# Fitting a minibinder to a PadR family regulator

A surface that mixes aromatic rings, small polar groups and positive charges asks a binder to cover nonpolar patches while finding partners for the polar groups it takes out of water. That was the problem posed by this site on a PadR family transcriptional regulator from a Candidatus Bathyarchaeota archaeon. All structures here were computed, and every change in binding is a prediction rather than a measurement.

Target sequence, possibly a single domain of the protein: MKKFHNVGVMDGLVRFSVLREIREKFCRSFLDLIIALTLLRSGPITGYRMLTLIYKNFGILVAPSVLYPMLHSMEEKKLIKREKIGKRSGAFYLTDDGRSWVIERLNALTRVLADLERKSRV

Starting binder, 68 residues in three helices: DFIRLVEYEMERIKGMSLGEQIEILEFLKEMVEEELEDDSLSPETRKRAEELLKRVDARIKEVEEELQ

Here is the predicted structure of the unmutated complex.
């Protein structure tokens, strides 16, 4: 970024509102990644606990109707599993494949962002 | 609290198609059942959650009857 842009207070305000926008778009586009990262740090956890942690960390409330289909999809892909607590359902945790999957995606995202930054410096 | 979240969602979805309502109600049921597995729930919260589960099941049945 060149020094010809606005001063620190304007930069701070822009970063604050832009950060919220980017977090929301990231959460929408990469919910599977966010779930996997949450499980890496905090699993095994229930779906409700997942919602609370995503809200705590990203400020975005994900509806159960959005979260649960993604959890089921990730379970079908064997990226996550349930640990049984009692008879019915349990907490979700990452499988070994899920851990490998999240590392691979973080590496790819890092490369995409680095490429975009490099190309914007002209 | 999860009980208030489920109650809010049950009301919000009433404008959706009946098929969508059933699908979402099944997810809400799953969430309540997961939370009921927590042995640390207070007796008061457990009772409220069990009553909520009955309401979710009843609502599923109502919507299924409207489809049929």
């Amino acid at each position: 970024m060149k020094k010809f842009h606005n001063v620190g207070v304007m930069d701070g305000l822009v970063r604050f509102s832009v950060l919220r926008e980017i977090r929301e778009k990231f959460c929408r586009s990469f919910l599977d990644l966010i779930i996997a990262l949450t499980l890496l740090r905090s699993g095994p956890i229930t779906g409700y606990r997942m919602l609370t942690l995503i809200y705590k960390n990203f400020g975005i409330l994900v509806a159960p109707s959005v979260l649960y289909p993604m959890l089921h999809s990730m379970e079908e892909k064997k990226l996550i599993k349930r640990e049984k607590i009692g008879k019915r359902s349990g907490a979700f945790y990452l499988t070994d494949d899920g851990r490998s999957w999240v590392i691979e995606r973080l590496n790819a995202l890092t490369r995409v962002l680095a490429d975009l930054e490099r190309k914007s410096r002209v | 609290d999860f009980i208030r979240l489920v109650e809010y969602e049950m009301e919000r979805i009433k404008g959706m198609s009946l098929g969508e309502q059933i699908e979402i109600l099944e997810f809400l049921k799953e969430m309540v059942e997961e939370e009921l597995e927590d042995d640390s729930l207070s007796p008061e919260t457990r009772k409220r959650a069990e009553e909520l589960l009955k309401r979710v099941d009843a609502r599923i049945k109502e919507v299924e009857e409207e489809l049929q």

In the starting model, binder F2 and L5 on helix 1 lay against target Y48, while L5 and E9 touched target P64. Helix 2 brought F27, L28 and M31 to the area around target P64 and Y68. Its glutamates supplied polar contacts, including salt bridges from E30 to target R82 and from E33 to target R88.

All mutations were in the binder. Each design was made from, and compared with, the current lead, the best design up to that point.

## D to Y at position 1, R to T at position 12

Predicted binding was reduced, and the starting design remained the current lead. D1, in the terminal loop, had only grazed target Y48, and R12 on helix 1 had only grazed target S65. The mutant could not be placed reliably on the target, and such faint original contacts do not explain why.

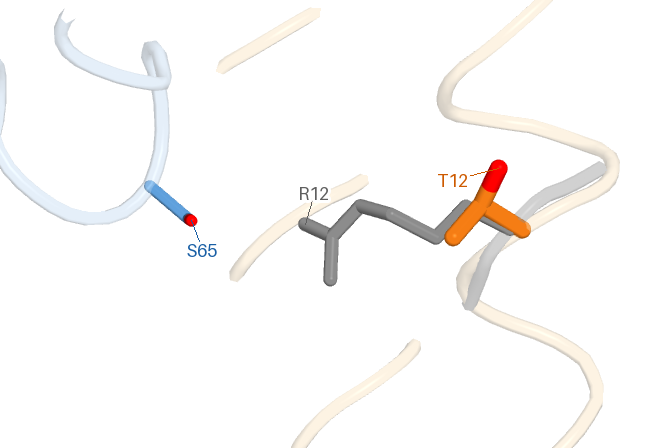
R to T at position 12 near target S65, laid onto the earlier pose, with the old side chain gray, the new one orange and target residues blue. In every panel, a dashed line is a polar contact in that particular model; the text follows the consensus of the predictions, so the two can differ.

## E to M at position 9, E to K at position 34

Predicted affinity decreased sharply, and the pair was discarded. E9 had rested on target P64, while E34 had hydrogen-bonded to target Y68 and the backbone of G47. No dependable pose emerged. Lysine cannot accept hydrogen bonds and would bring positive charge near target R82, a plausible problem, although M9 may also have contributed.

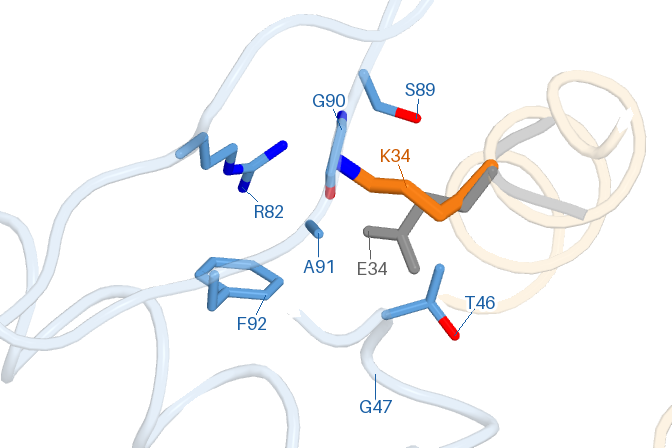
E to K at position 34, laid onto the earlier pose, near target T46, G47 and R82.

## E to N at position 9, E to Y at position 33

These mutations were predicted to be strongly deleterious and were not kept. The model gave no trustworthy placement. Tyrosine could not reproduce the salt bridge from E33 to target R88, and asparagine removed the charge beside target P64. Either loss could have mattered.

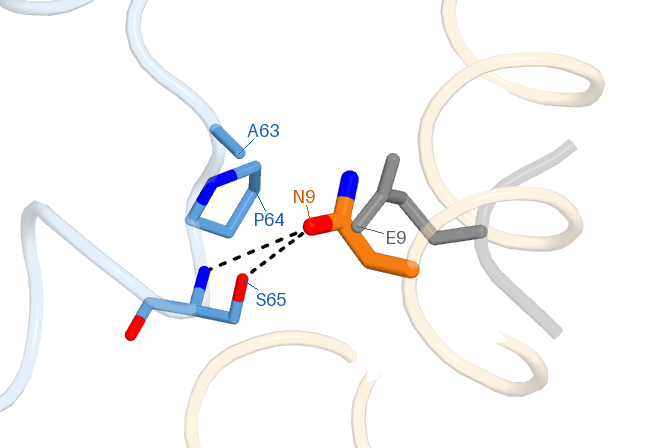
E to N at position 9, with target A63, P64 and S65.

## F to L at position 2, L to I at position 5

The modelled interface improved greatly, and this design became the current lead. L2 still packed against target Y48, though without the backbone hydrogen bond seen with F2. I5 kept the contact with target P64 but exchanged Y48 for L61.

The whole pose shifted. Binder F27 reached target L67, M31 reached target L51, and E34 gained a hydrogen bond to target T46, while E35 stopped packing on target Y48. The reshaped nonpolar face of helix 1 may have let helix 2 seat better, but neither mutation can be credited alone.

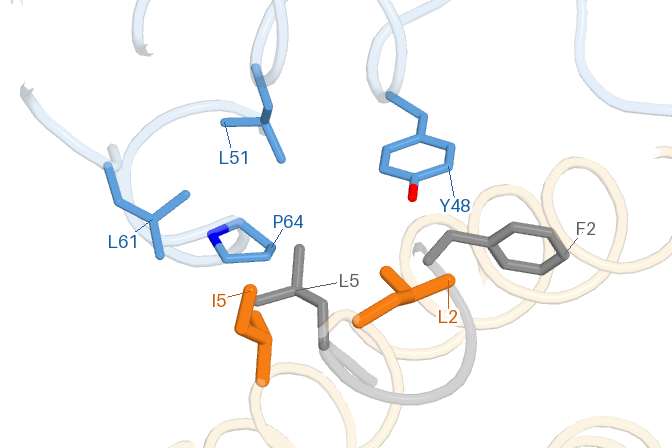
L to I at position 5 and F to L at position 2, with target Y48, L51, L61 and P64.

## E to Y at position 9, E to I at position 30

This pair was predicted to destabilize the complex severely and was dropped. In the current lead, E9 hydrogen-bonded to both the backbone and side chain of target S65, and E30 paired with target R82. The mutant had no well-defined pose. A bulky ring and a hydrocarbon branch were probably poor replacements for those carboxylates.

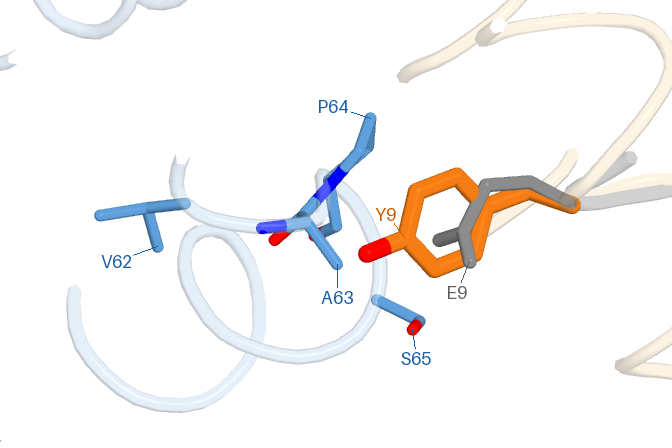
E to Y at position 9, laid onto the earlier pose, near target V62, A63, P64 and S65.

## L to H at position 28, V to A at position 63

Predicted binding was greatly reduced, so the current lead stood. L28 had packed on target P64, whereas binder V63 on helix 3 had no consistent target contact. The mutant's position on the target was uncertain. Shrinking the valine might have loosened the binder's own fold, but that effect could not be separated from the change to histidine.

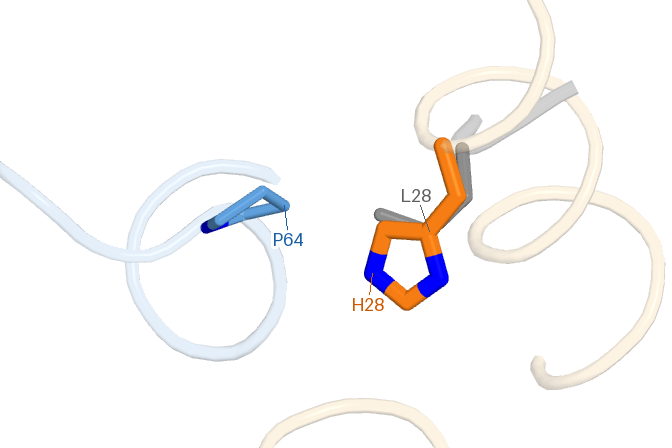
L to H at position 28, beside target P64.

## E to P at position 23, T to I at position 45

Predicted affinity increased, and both mutations were carried forward. P23 packed on target Y68, as E23 had, and position 45 on helix 3 stayed clear of the target. The contacts therefore leave the gain unexplained. Proline often strains a helix, but its ring can sit well against an aromatic face, which may have helped here.

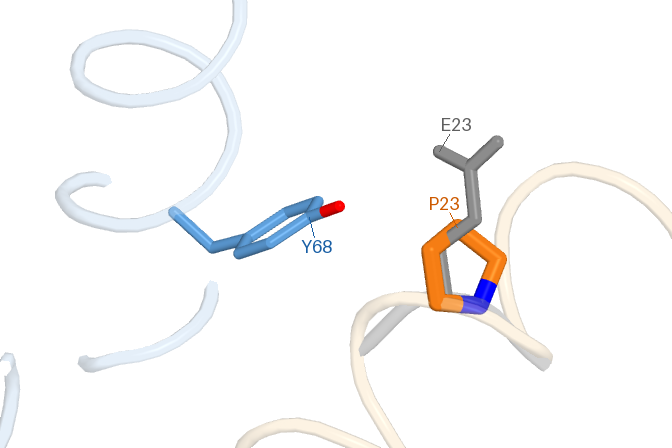
E to P at position 23 beside target Y68, with the old binder laid onto the new pose.

## E to L at position 9, E to H at position 34

The modelled interface deteriorated badly, and neither mutation was retained. E9 had touched target A63 and P64 and hydrogen-bonded to S65. E34 had hydrogen-bonded to target T46 and packed on T46 and Y48. No reliable pose was found. Leucine's side chain cannot hydrogen-bond, and histidine may have lacked glutamate's reach and charge.

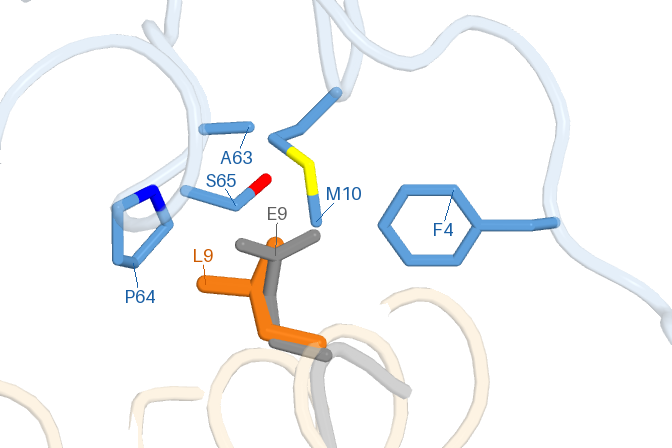
E to L at position 9, laid onto the earlier pose, near target A63, P64 and S65.

## Y to K at position 8, F to L at position 27

A large decrease in predicted affinity ruled this design out, and the model could not settle on a placement. Y8 had made no steady target contact, but the F27 ring had fitted among target G47, P64, L67 and Y68. Leucine probably filled that space less well, although an indirect effect of K8 remained possible.

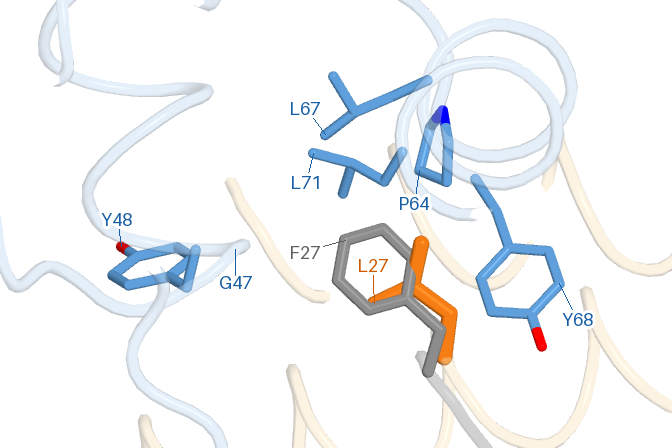
F to L at position 27, among target G47, Y48, P64, L67, Y68 and L71.

## E to D at position 9, L to H at position 28

These mutations were predicted to be beneficial, giving a new current lead. D9 preserved the hydrogen bonds to target S65 and packed on P64 and S65, no longer on A63. S65 lies near the start of a target helix, where free backbone NH groups suit a carboxylate, and the shorter aspartate may have held one there with less flexibility.

H28 packed on target P64, as leucine had. Histidine was evidently tolerable in this setting, which suggests that its earlier poor showing depended on the accompanying alanine at position 63 or on the surrounding sequence.

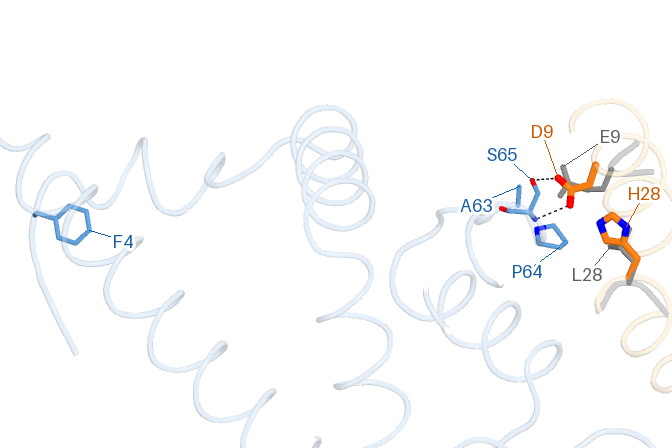
E to D at position 9 and L to H at position 28, with target F4, A63, P64 and S65.

## A to L at position 49, D to E at position 57

Predicted binding was reduced, and the design was set aside. Both positions lay on helix 3 and made no lasting target contact before or after. Binder E35 gained packing against target Y48, which does not account for the decline.

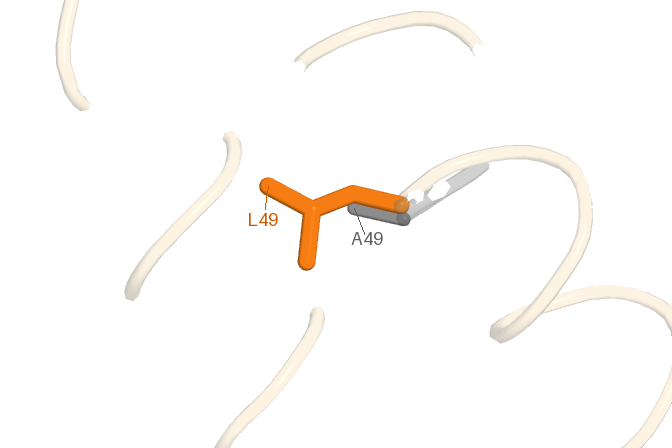
A to L at position 49, with no target residue near enough to be drawn.

## E to A at position 33, E to A at position 34

The double alanine was predicted to be deleterious and was not adopted. A33 still touched target R88 but lost the salt bridge. A34 gave up target T46 and Y48 and only brushed S89. Binder F27 also lost its contact with target G47, and E35 its hydrogen bond to target Y48. A new hydrogen bond from binder E37 to the target R88 backbone apparently did not compensate.

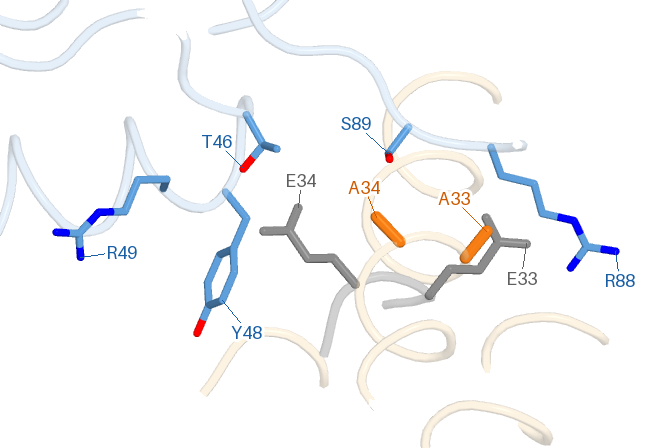
E to A at positions 33 and 34, with target T46, Y48, R49, R88 and S89.

## I to Q at position 5, E to P at position 34

Predicted affinity fell steeply, leaving the current lead in place. Polar Q5 only skimmed target L51 and L61, where I5 had packed on L61 and P64. P34 lost target T46 and Y48, scarcely reached S89, and may have distorted helix 2. Binder M31 gained contact with target L51, while E35 traded its hydrogen bond to target Y48 for packing.

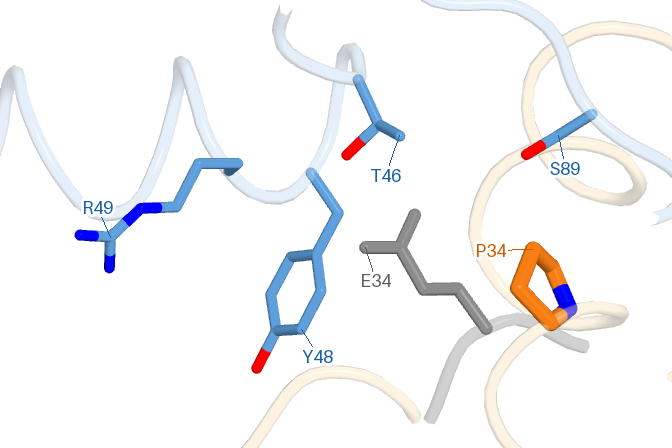
E to P at position 34, with target T46, Y48, R49 and S89.

## E to D at position 30, E to W at position 34

The modelled interface deteriorated markedly, and the pair was rejected. D30 lost the salt bridge to target R82, instead touching R88 and hydrogen-bonding to the S89 backbone. W34 packed on target T46 and I85 but lost the T46 hydrogen bond and the Y48 contact. Keeping the charge at position 30 was apparently not enough to reach R82 without glutamate's length.

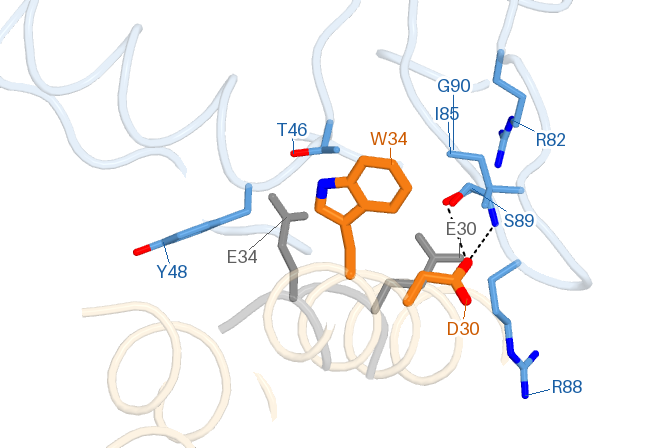
E to W at position 34 and E to D at position 30, with target T46, Y48, R82, I85, R88 and S89.

## D to T at position 9, P to E at position 23

This combination was predicted to be highly deleterious and went no further. It yielded no credible pose. Threonine removed the carboxylate that had engaged target S65, and glutamate replaced the proline against target Y68. Because earlier leads had docked with E23, suspicion fell mainly on T9.

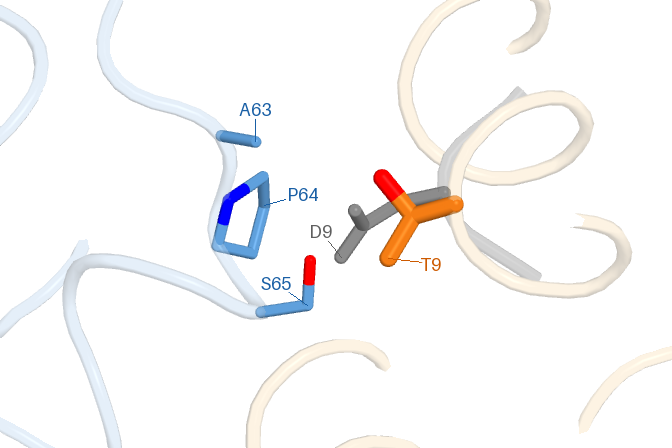
D to T at position 9, laid onto the earlier pose, near target A63, P64 and S65.

## I to M at position 5, P to R at position 23

Predicted affinity decreased, and the current lead was kept. M5 still packed on target L61 and P64, R23 still lay on target Y68, and binder M31 gained target L51. The contacts offered no clear cause, though both new side chains were more flexible and may have been costlier to hold still.

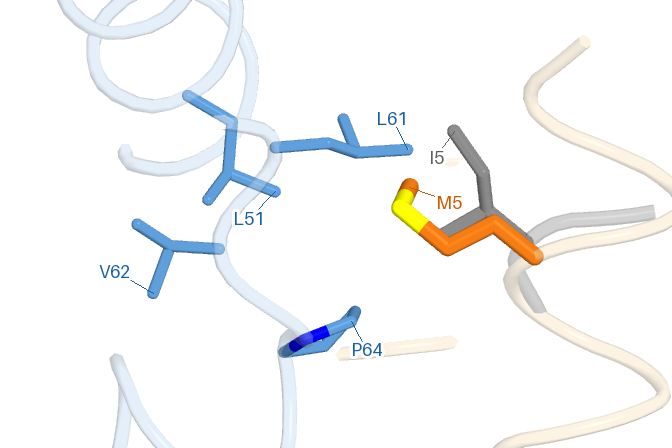
I to M at position 5, with target L51, L61, V62 and P64.

## R to H at position 12, P to M at position 23

These mutations were predicted to destabilize the complex substantially and were not kept. In the current lead R12 hydrogen-bonded to target S65, which the shorter H12 hardly reached. M23 maintained the packing on target Y68. The missing hydrogen bond was the visible difference, but losing the proline may also have counted.

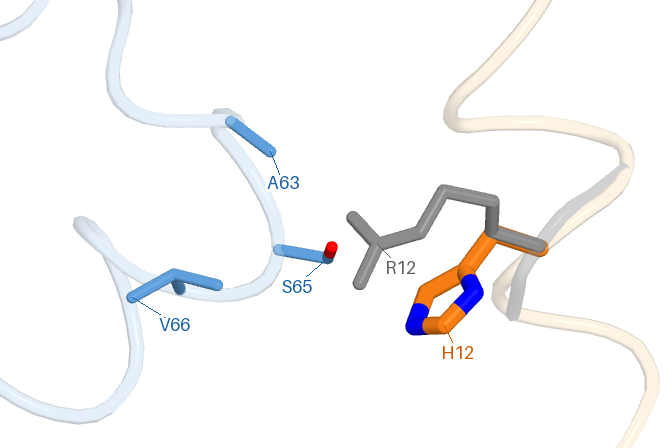
R to H at position 12, with target A63, S65 and V66.

## What this target wants from a binder

The best design overall was the one that introduced D9 and H28, and it also carried L2, I5, P23 and I45. Its interface was modelled with confidence, and its predicted binding was greatly improved over the start.

Final sequence: DLIRIVEYDMERIKGMSLGEQIPILEFHKEMVEEELEDDSLSPEIRKRAEELLKRVDARIKEVEEELQ

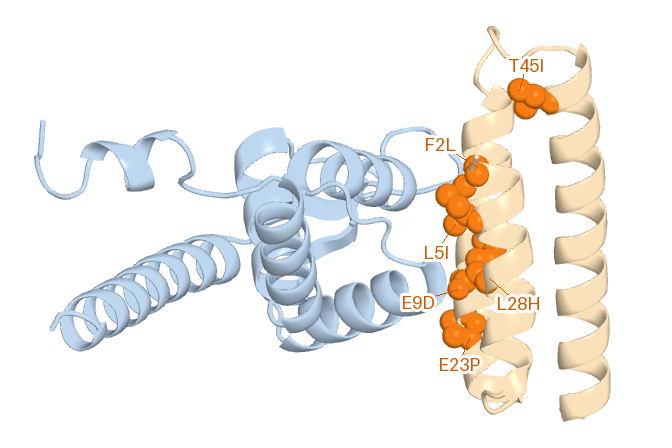
The whole final complex, with the target pale blue, the binder pale orange and side chains that differ from the start as orange spheres.

Mutations always came in pairs, so preferences at single positions are inferences. The predictions favored a nonpolar center: leucine at binder position 2 on target Y48, isoleucine at 5 on L61 and P64, phenylalanine at 27 among G47, P64, L67 and Y68, and methionine at 31 on Y48 and P64. They also favored proline at 23 against target Y68 and accepted histidine at 28 beside P64.

Around that center, they favored polar groups of the proper length. Binder position 9 suited a carboxylate, aspartate in the best design, with arginine at 12 also reaching target S65. Glutamates at 30, 33 and 34 served target R82, R88 and T46, respectively.

The predictions argued against an uncharged residue at position 9, replacing those glutamates, a polar residue at 5, and shorter side chains at 12 or 27. They also cautioned against treating helix 3 as free to change merely because it does not touch the target.